Sequence edits to a minibinder against an FBD domain-containing protein

The target is an FBD domain-containing protein from Fagales, possibly a single domain of it.

Target sequence: MVPNIQSRQALTYAVEVAELLPHMPIFKNLEYLAFDESLVNLDSVALLKILQKSPCLKTMEFYGEINLSLDCERNDRILDPVPPCFLSQLNCIKVCNYEGDEKELSAVKILLKNAVALDKMVITCSHHFVEDLENLKKVHEQLLKLRRGSKHCELVFDLYLS

Starting binder sequence: PSPRRTYILVINVISSSGLQLIIEVEAEVDEEEFRRLMREGRAAAESGDPAESLRAISKLLRFFAEAGARVMRVEFRRL

Predicted starting complex, target first:
Amino acid sequence: MVPNIQSRQALTYAVEVAELLPHMPIFKNLEYLAFDESLVNLDSVALLKILQKSPCLKTMEFYGEINLSLDCERNDRILDPVPPCFLSQLNCIKVCNYEGDEKELSAVKILLKNAVALDKMVITCSHHFVEDLENLKKVHEQLLKLRRGSKHCELVFDLYLS
Amino acid sequence: PSPRRTYILVINVISSSGLQLIIEVEAEVDEEEFRRLMREGRAAAESGDPAESLRAISKLLRFFAEAGARVMRVEFRRL
Repeated sequence: MVPNIQSRQALTYAVEVAELLPHMPIFKNLEYLAFDESLVNLDSVALLKILQKSPCLKTMEFYGEINLSLDCERNDRILDPVPPCFLSQLNCIKVCNYEGDEKELSAVKILLKNAVALDKMVITCSHHFVEDLENLKKVHEQLLKLRRGSKHCELVFDLYLS
Repeated sequence: PSPRRTYILVINVISSSGLQLIIEVEAEVDEEEFRRLMREGRAAAESGDPAESLRAISKLLRFFAEAGARVMRVEFRRL
């Protein structure tokens, strides 16, 4: 018989996430980090801290309205200092359900600027764009004009098909 | 010497602001030490004391990290 028996154990705590993050260990095997669509207003300090604990991160995925900036005055300090994974290991960013609003554009701009090892960013526009192809074209043109910290970074536009 | 077993540990953290962090890790660990840490973790959760909770979470996560845990999920949610 197999000597190793998998068992799942869960604990729930009422503590501040911001107070936990500095005490978390480094996750050397974390290669994928996802942000659920219901998580829209990440504190830039919290994001930076989890990224600092994830030095081998290869892929980030945002499943909804992305907003890295709660305040326009702090846009230039988001991801400052640049997390180690952005300098070497992070090679793919996926942005799902892109709506094209200013908060999302600002977030993509920050990510593209700072992810200097990025191979590609995959942007999937919201399915509502299939009904307005002129606006979709405008959104694609805006994104293609953004400066990229990685010279080999490819912008990939996924069409919503199902 | 106690046996090593594969466990999945799920830590759910809910801030007063409604921000949730979910961490799910898997590792082969010492069963007796894991059971001890889980008893401490449950007691901390039941106490409602944030300082005891932070210490218990840190111990459990370090235990898995030192065992070379595979991180299955790290997820931020707003409740």

All structures are modelled, and every verdict on binding comes from a computed rating of the interface rather than a measurement.

The first candidate changes binder Arg4 to Glu, at a first-strand position with no stable target contact. The edit is predicted to be neutral, and the starting design is kept. Glu4 also makes no lasting contact, which probably explains why the charge reversal matters little.

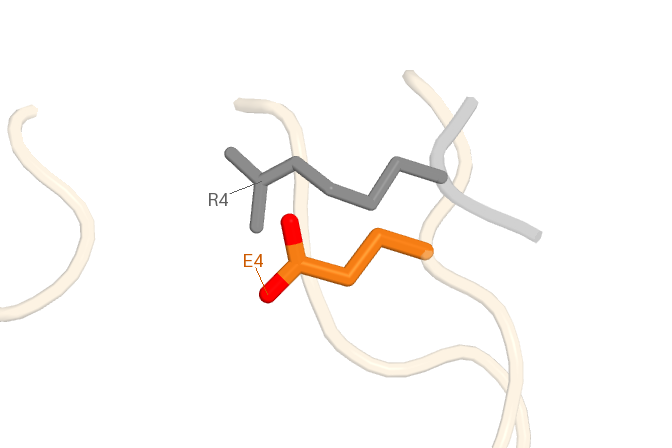
Arg4 to Glu, with no target residue close enough to draw; close-ups show the old side chain in gray, the new in orange and target residues in blue. Here and below, any dashes link polar atoms that lie close in one sampled model; the text counts only contacts that most of the models share.

The next edit is Val71 to Pro in the binder's third strand, where valine rests against target Phe27 and Leu30. Predicted affinity is higher, and this becomes the best design so far. Pro71 has no persistent contact, but binder Ala65 now reaches target Phe27. The benefit may be indirect, with proline restricting the backbone and adjusting how neighbouring residues sit.

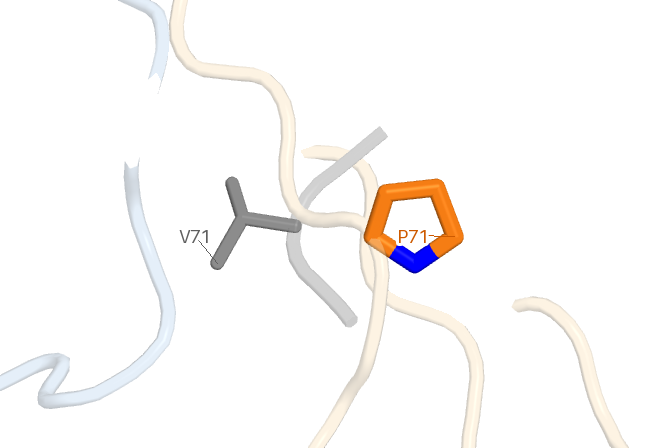
Val71 to Pro, with the old binder superimposed on the new pose and no target residue near enough to draw.

Further along that strand, binder Glu75 to Pro replaces an acid lying near the like charge of target Asp36. The edit is predicted to be strongly deleterious, and no reliable binding pose emerges. Proline lacks a backbone NH and may distort this stretch of strand, outweighing any relief of repulsion.

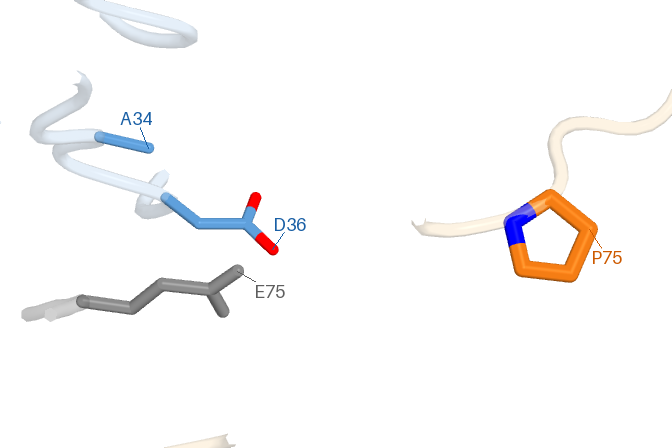
Glu75 to Pro, overlaid on the earlier design's pose, with target Ala34 and Asp36.

Binder Ser15 to Val alters a first-strand residue that touches target Glu16 and hydrogen-bonds to the backbone of target Val17. Predicted affinity is lower. The valine contacts both residues but cannot form the side-chain hydrogen bond, and binder Ile14 loses its backbone bond to target Val15. A small polar residue seems better suited to this exposed backbone.

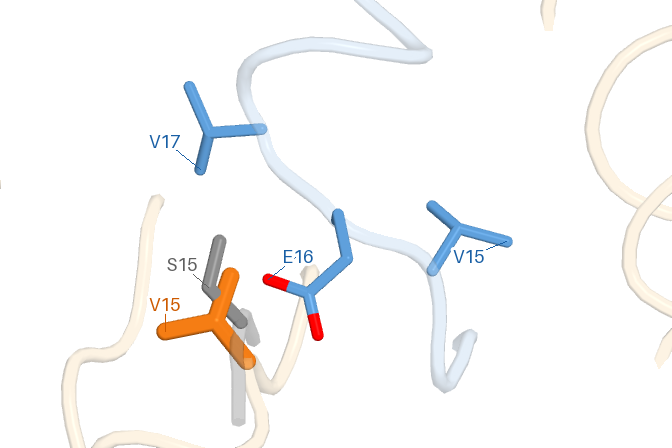
Ser15 to Val, with target Val15, Glu16 and Val17.

Another candidate changes binder Met72 to Lys in the third strand, where methionine lies against target Phe27. It is far inferior by the computed score. Lysine finds no stable partner, and losses elsewhere include the backbone bond from binder Val74 to target Ala34. A charge is probably poorly tolerated on this hydrophobic patch.

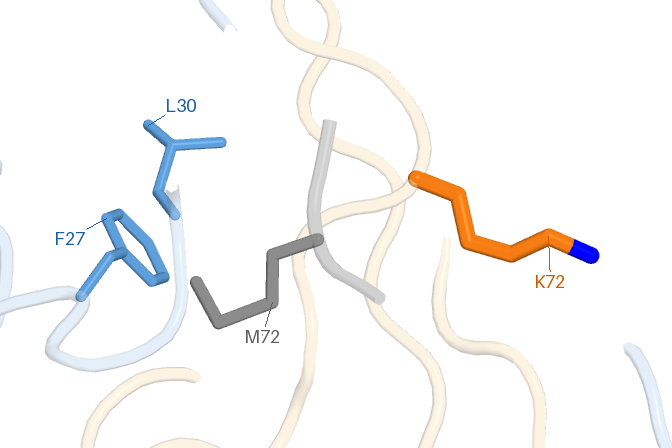
Met72 to Lys, with target Phe27 and Leu30.

Leu61 to Val and Ala65 to His are made together in the binder's second helix, where both original residues contact target Pro25 and Phe27. The pair is predicted to be deleterious. Val61 keeps both contacts and adds target Met24, while His65 gives up Pro25 and hydrogen-bonds to the backbone of target Ile26. The helix may fit this loop less well, though neither edit can be singled out.

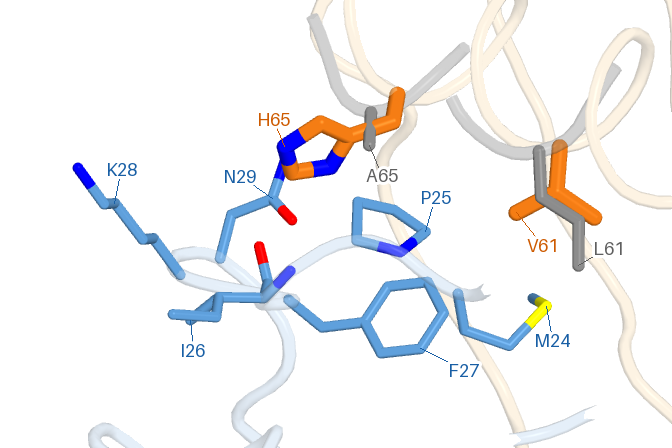
Leu61 to Val and Ala65 to His, with target Met24 through Asn29.

In the same helix, binder Ile57 to Glu replaces a side chain packed against target Tyr13 and Leu20. Predicted affinity is much lower, and the model cannot place the binder with confidence. Burying a carboxylate between aromatic and aliphatic side chains is the likely cost.

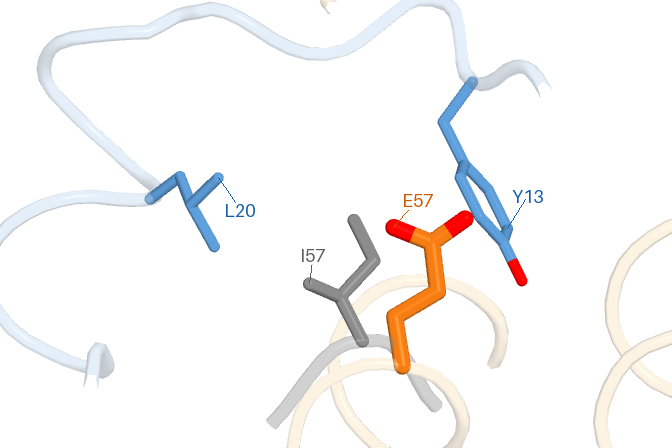
Ile57 to Glu, overlaid on the earlier design's pose, with target Tyr13 and Leu20.

Binder Leu19 to Met edits a second-strand residue touching target Val17 and Leu42. This candidate is inferior by the computed score. Methionine retains only Val17. Binder Thr6 gains contacts near the target's N-terminus, but binder Ile14, Ser15 and Ser16 each lose a hydrogen bond, suggesting a looser fit at the other end of the first strand.

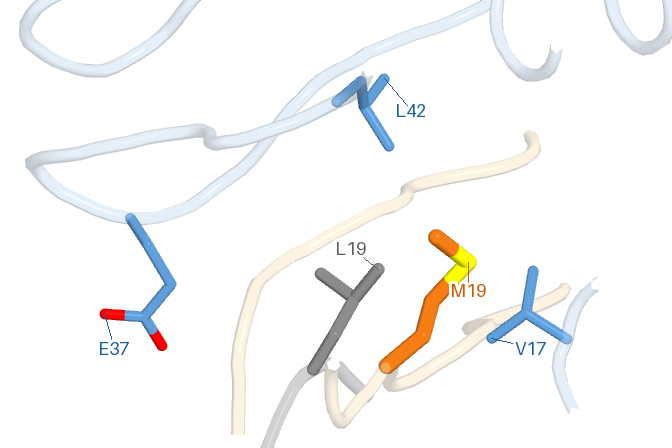
Leu19 to Met, with target Val17, Glu37 and Leu42.

The following candidate combines Val13 to Trp with Ile57 to Thr. Binder Val13, in the first strand, contacts target Val15, Val17 and Leu20, and binder Ile57 contacts target Tyr13 and Leu20. The combination is predicted to be strongly deleterious and yields no dependable pose. Tryptophan may crowd this hydrophobic cluster and threonine may underfill it, but their effects are not separated.

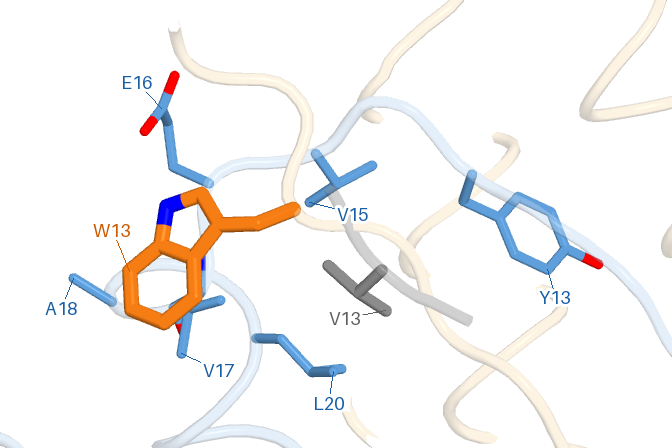
Val13 to Trp, overlaid on the earlier design's pose, with target Tyr13, Val15, Val17 and Leu20 among the residues drawn.

Ile8 to Gln is paired with Ala45 to Asn. Binder Ile8 forms backbone bonds with target Ser7 and Gln9 and leans on target Arg8, while Ala45, in the binder's first helix, touches target Tyr13. Predicted affinity is lower. Both positions keep their contacts and add a hydrogen bond, Gln8 to target Arg8 and Asn45 to the backbone of target Thr12. Bonds from binder residues 14 to 16 disappear, however, and the gains apparently do not compensate.

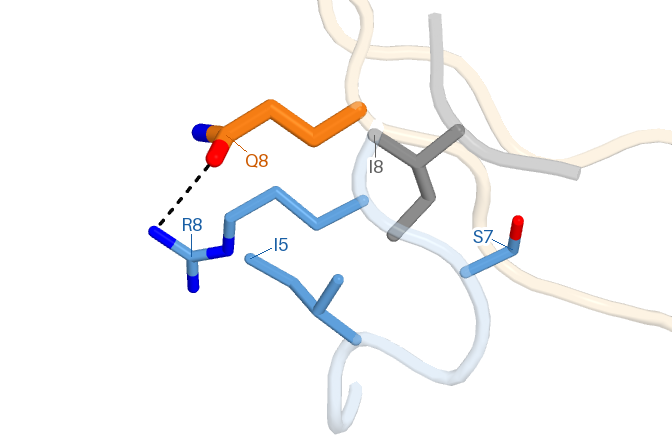
Ile8 to Gln, with target Ile5, Ser7 and Arg8.

Next come Arg5 to Glu and Leu21 to Arg. Binder Arg5 only grazes target Asn4, and Leu21, in the second strand, rests on target Val17. Together they are predicted to be deleterious. Glu5 has no regular partner. Arg21 still reaches Val17, but binder Ser15 and Leu19 lose their contacts with it. A charge beside this nonpolar surface is a plausible cause, although neither edit is tested alone.

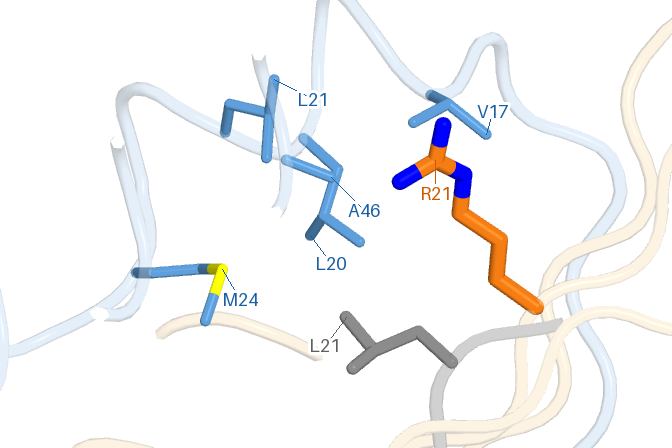
Leu21 to Arg, with target Val17, Leu20, Leu21, Met24 and Ala46.

Binder Ala65 to Gln revisits the helix position facing target Pro25 and Phe27. Predicted affinity is lower. Glutamine keeps Pro25 and bonds to the backbone of target Ile26, but loses Phe27. Like histidine, it trades a nonpolar contact for a hydrogen bond, which suggests that compact alanine fits better.

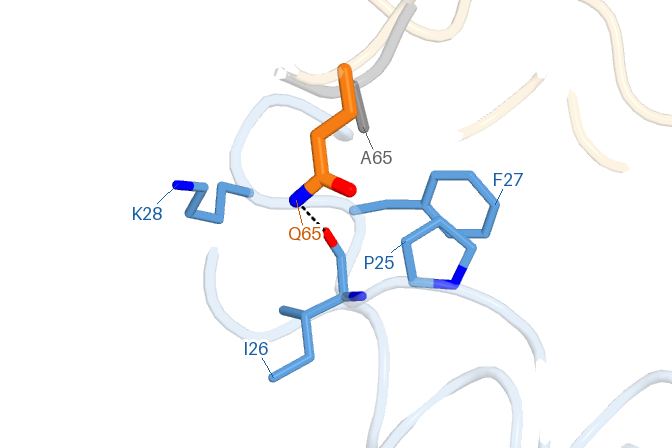
Ala65 to Gln, with target Pro25, Ile26, Phe27 and Lys28.

A further candidate carries Ser15 to Leu and Ala45 to Val. The binder's serine touches target Glu16 and bonds to the Val17 backbone, and its alanine meets target Tyr13. The result is far inferior by the computed score, with no trustworthy pose. Losing the hydroxyl probably contributes, as with valine at position 15, and added bulk at position 45 may also interfere.

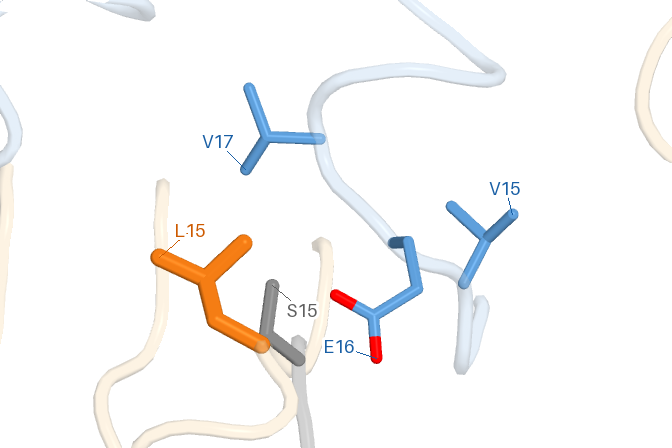
Ser15 to Leu, overlaid on the earlier design's pose, with target Val15, Glu16 and Val17.

Binder Phe76 to Leu changes a third-strand residue that currently contacts target Ile50. Predicted affinity is much higher, making this the best design so far. Leucine contacts target Leu42 instead, and new backbone bonds join binder Ala69 to target Leu30 and binder Arg70 to target Glu31 and Tyr32. The smaller side chain may let the strand settle along the target's strand, evidently outweighing the loss of the bond from binder Ile14 to target Val15.

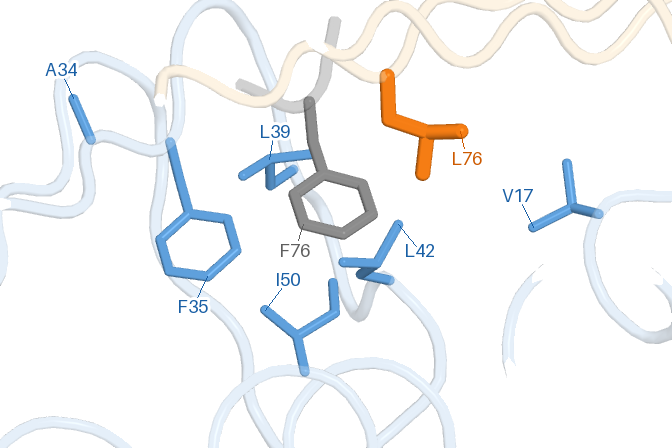
Phe76 to Leu, with target Val17, Ala34, Phe35, Leu39, Leu42 and Ile50.

Tyr7 to Phe and Leu19 to Glu follow together. Binder Tyr7, in the first strand, touches target Ser7 and Gln9, and binder Leu19 touches target Val17. The pair is predicted to be beneficial, and both edits enter the best design so far. Phe7 keeps only Ser7, and Glu19 still meets Val17. Binder Val13 regains contact with target Val17, and binder Leu76 forms a backbone hydrogen bond to target Glu37. These indirect gains may account for the result, but cannot be assigned to either edit.

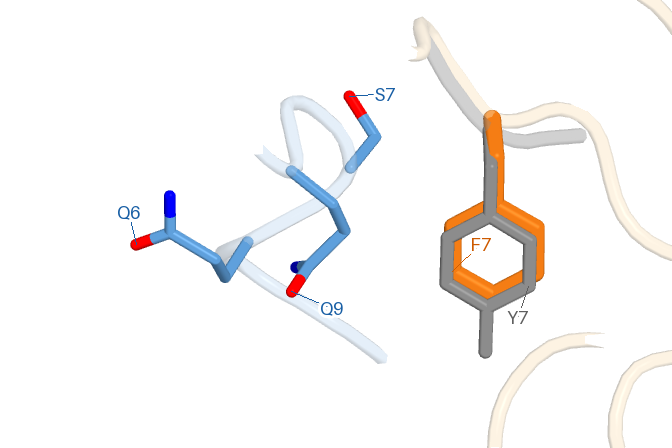
Tyr7 to Phe, with target Gln6, Ser7 and Gln9.

Binder Arg5 to Ser shortens a side chain that now just brushes target Gln6. Predicted affinity is essentially unchanged, and the edit is not kept. Serine makes no consistent contact, so this position appears peripheral.

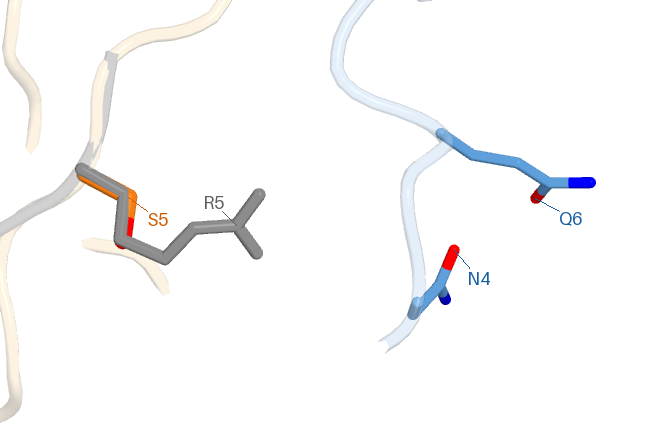
Arg5 to Ser, with target Asn4 and Gln6.

Binder Ser16 to Arg alters a loop residue that hydrogen-bonds to target Glu16 through both backbone and side chain. The edit is predicted to be deleterious. Arginine keeps only the backbone bond and forms no salt bridge, and binder Val13 loses contact with target Val17. A short, well-placed hydroxyl seems more useful here than an opposite charge.

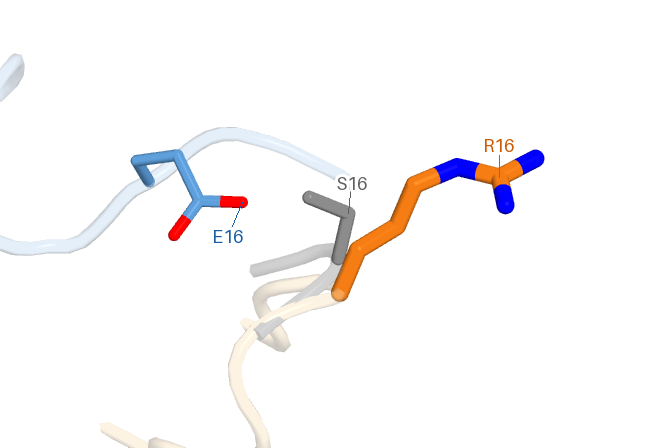
Ser16 to Arg, with target Glu16.

Binder Phe7 to Arg replaces the ring resting on target Ser7. The candidate is about equal by the computed score and is not carried forward. Arginine keeps that contact and bonds to the backbone of target Gln6, suggesting that this site does not need an aromatic residue.

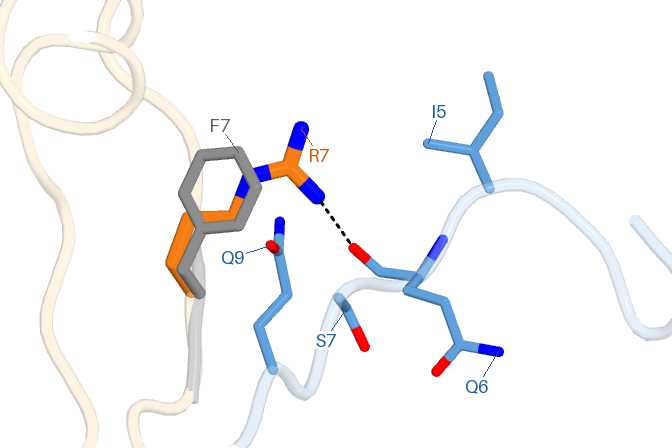
Phe7 to Arg, with target Ile5, Gln6, Ser7 and Gln9.

The best design overall carries Tyr7 to Phe, Leu19 to Glu, Val71 to Pro and Phe76 to Leu. Its interface is confidently modelled, and its predicted affinity is much higher than that of the starting design.

Final binder sequence: PSPRRTFILVINVISSSGEQLIIEVEAEVDEEEFRRLMREGRAAAESGDPAESLRAISKLLRFFAEAGARPMRVELRRL

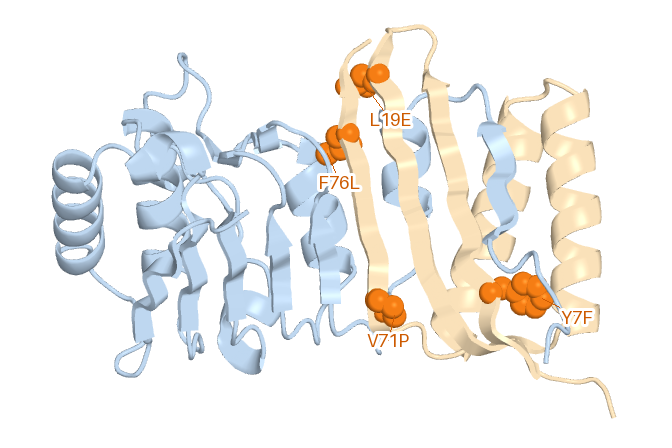
The final complex, with the target in pale blue, the binder in pale orange and side chains that differ from the start as orange spheres.

For this target, the predictions favor backbone pairing along two edges: binder residues 8 to 14 against target Ser7 to Tyr13, and binder residues 69 to 76 against target Leu30 to Glu37. The second edge does best with proline at binder position 71 and leucine rather than phenylalanine at 76, whereas proline at 75 should be avoided.

Between these edges, the models favor nonpolar side chains of modest size. Binder Val13, Leu21 and Ile57 cover the patch formed by target Tyr13, Val15, Val17 and Leu20, while binder Leu61, Ala65 and Met72 cover the loop around target Pro25 and Phe27. Near target Glu16 and Val17, serine is preferred at binder positions 15 and 16. Binder positions 4, 5 and 7 tolerate the single substitutions tried, and 19 accepts glutamate, at least alongside Phe7. The predictions argue against charges at binder positions 57 and 72, larger polar residues at 65, and new side-chain hydrogen bonds that come at the cost of existing packing.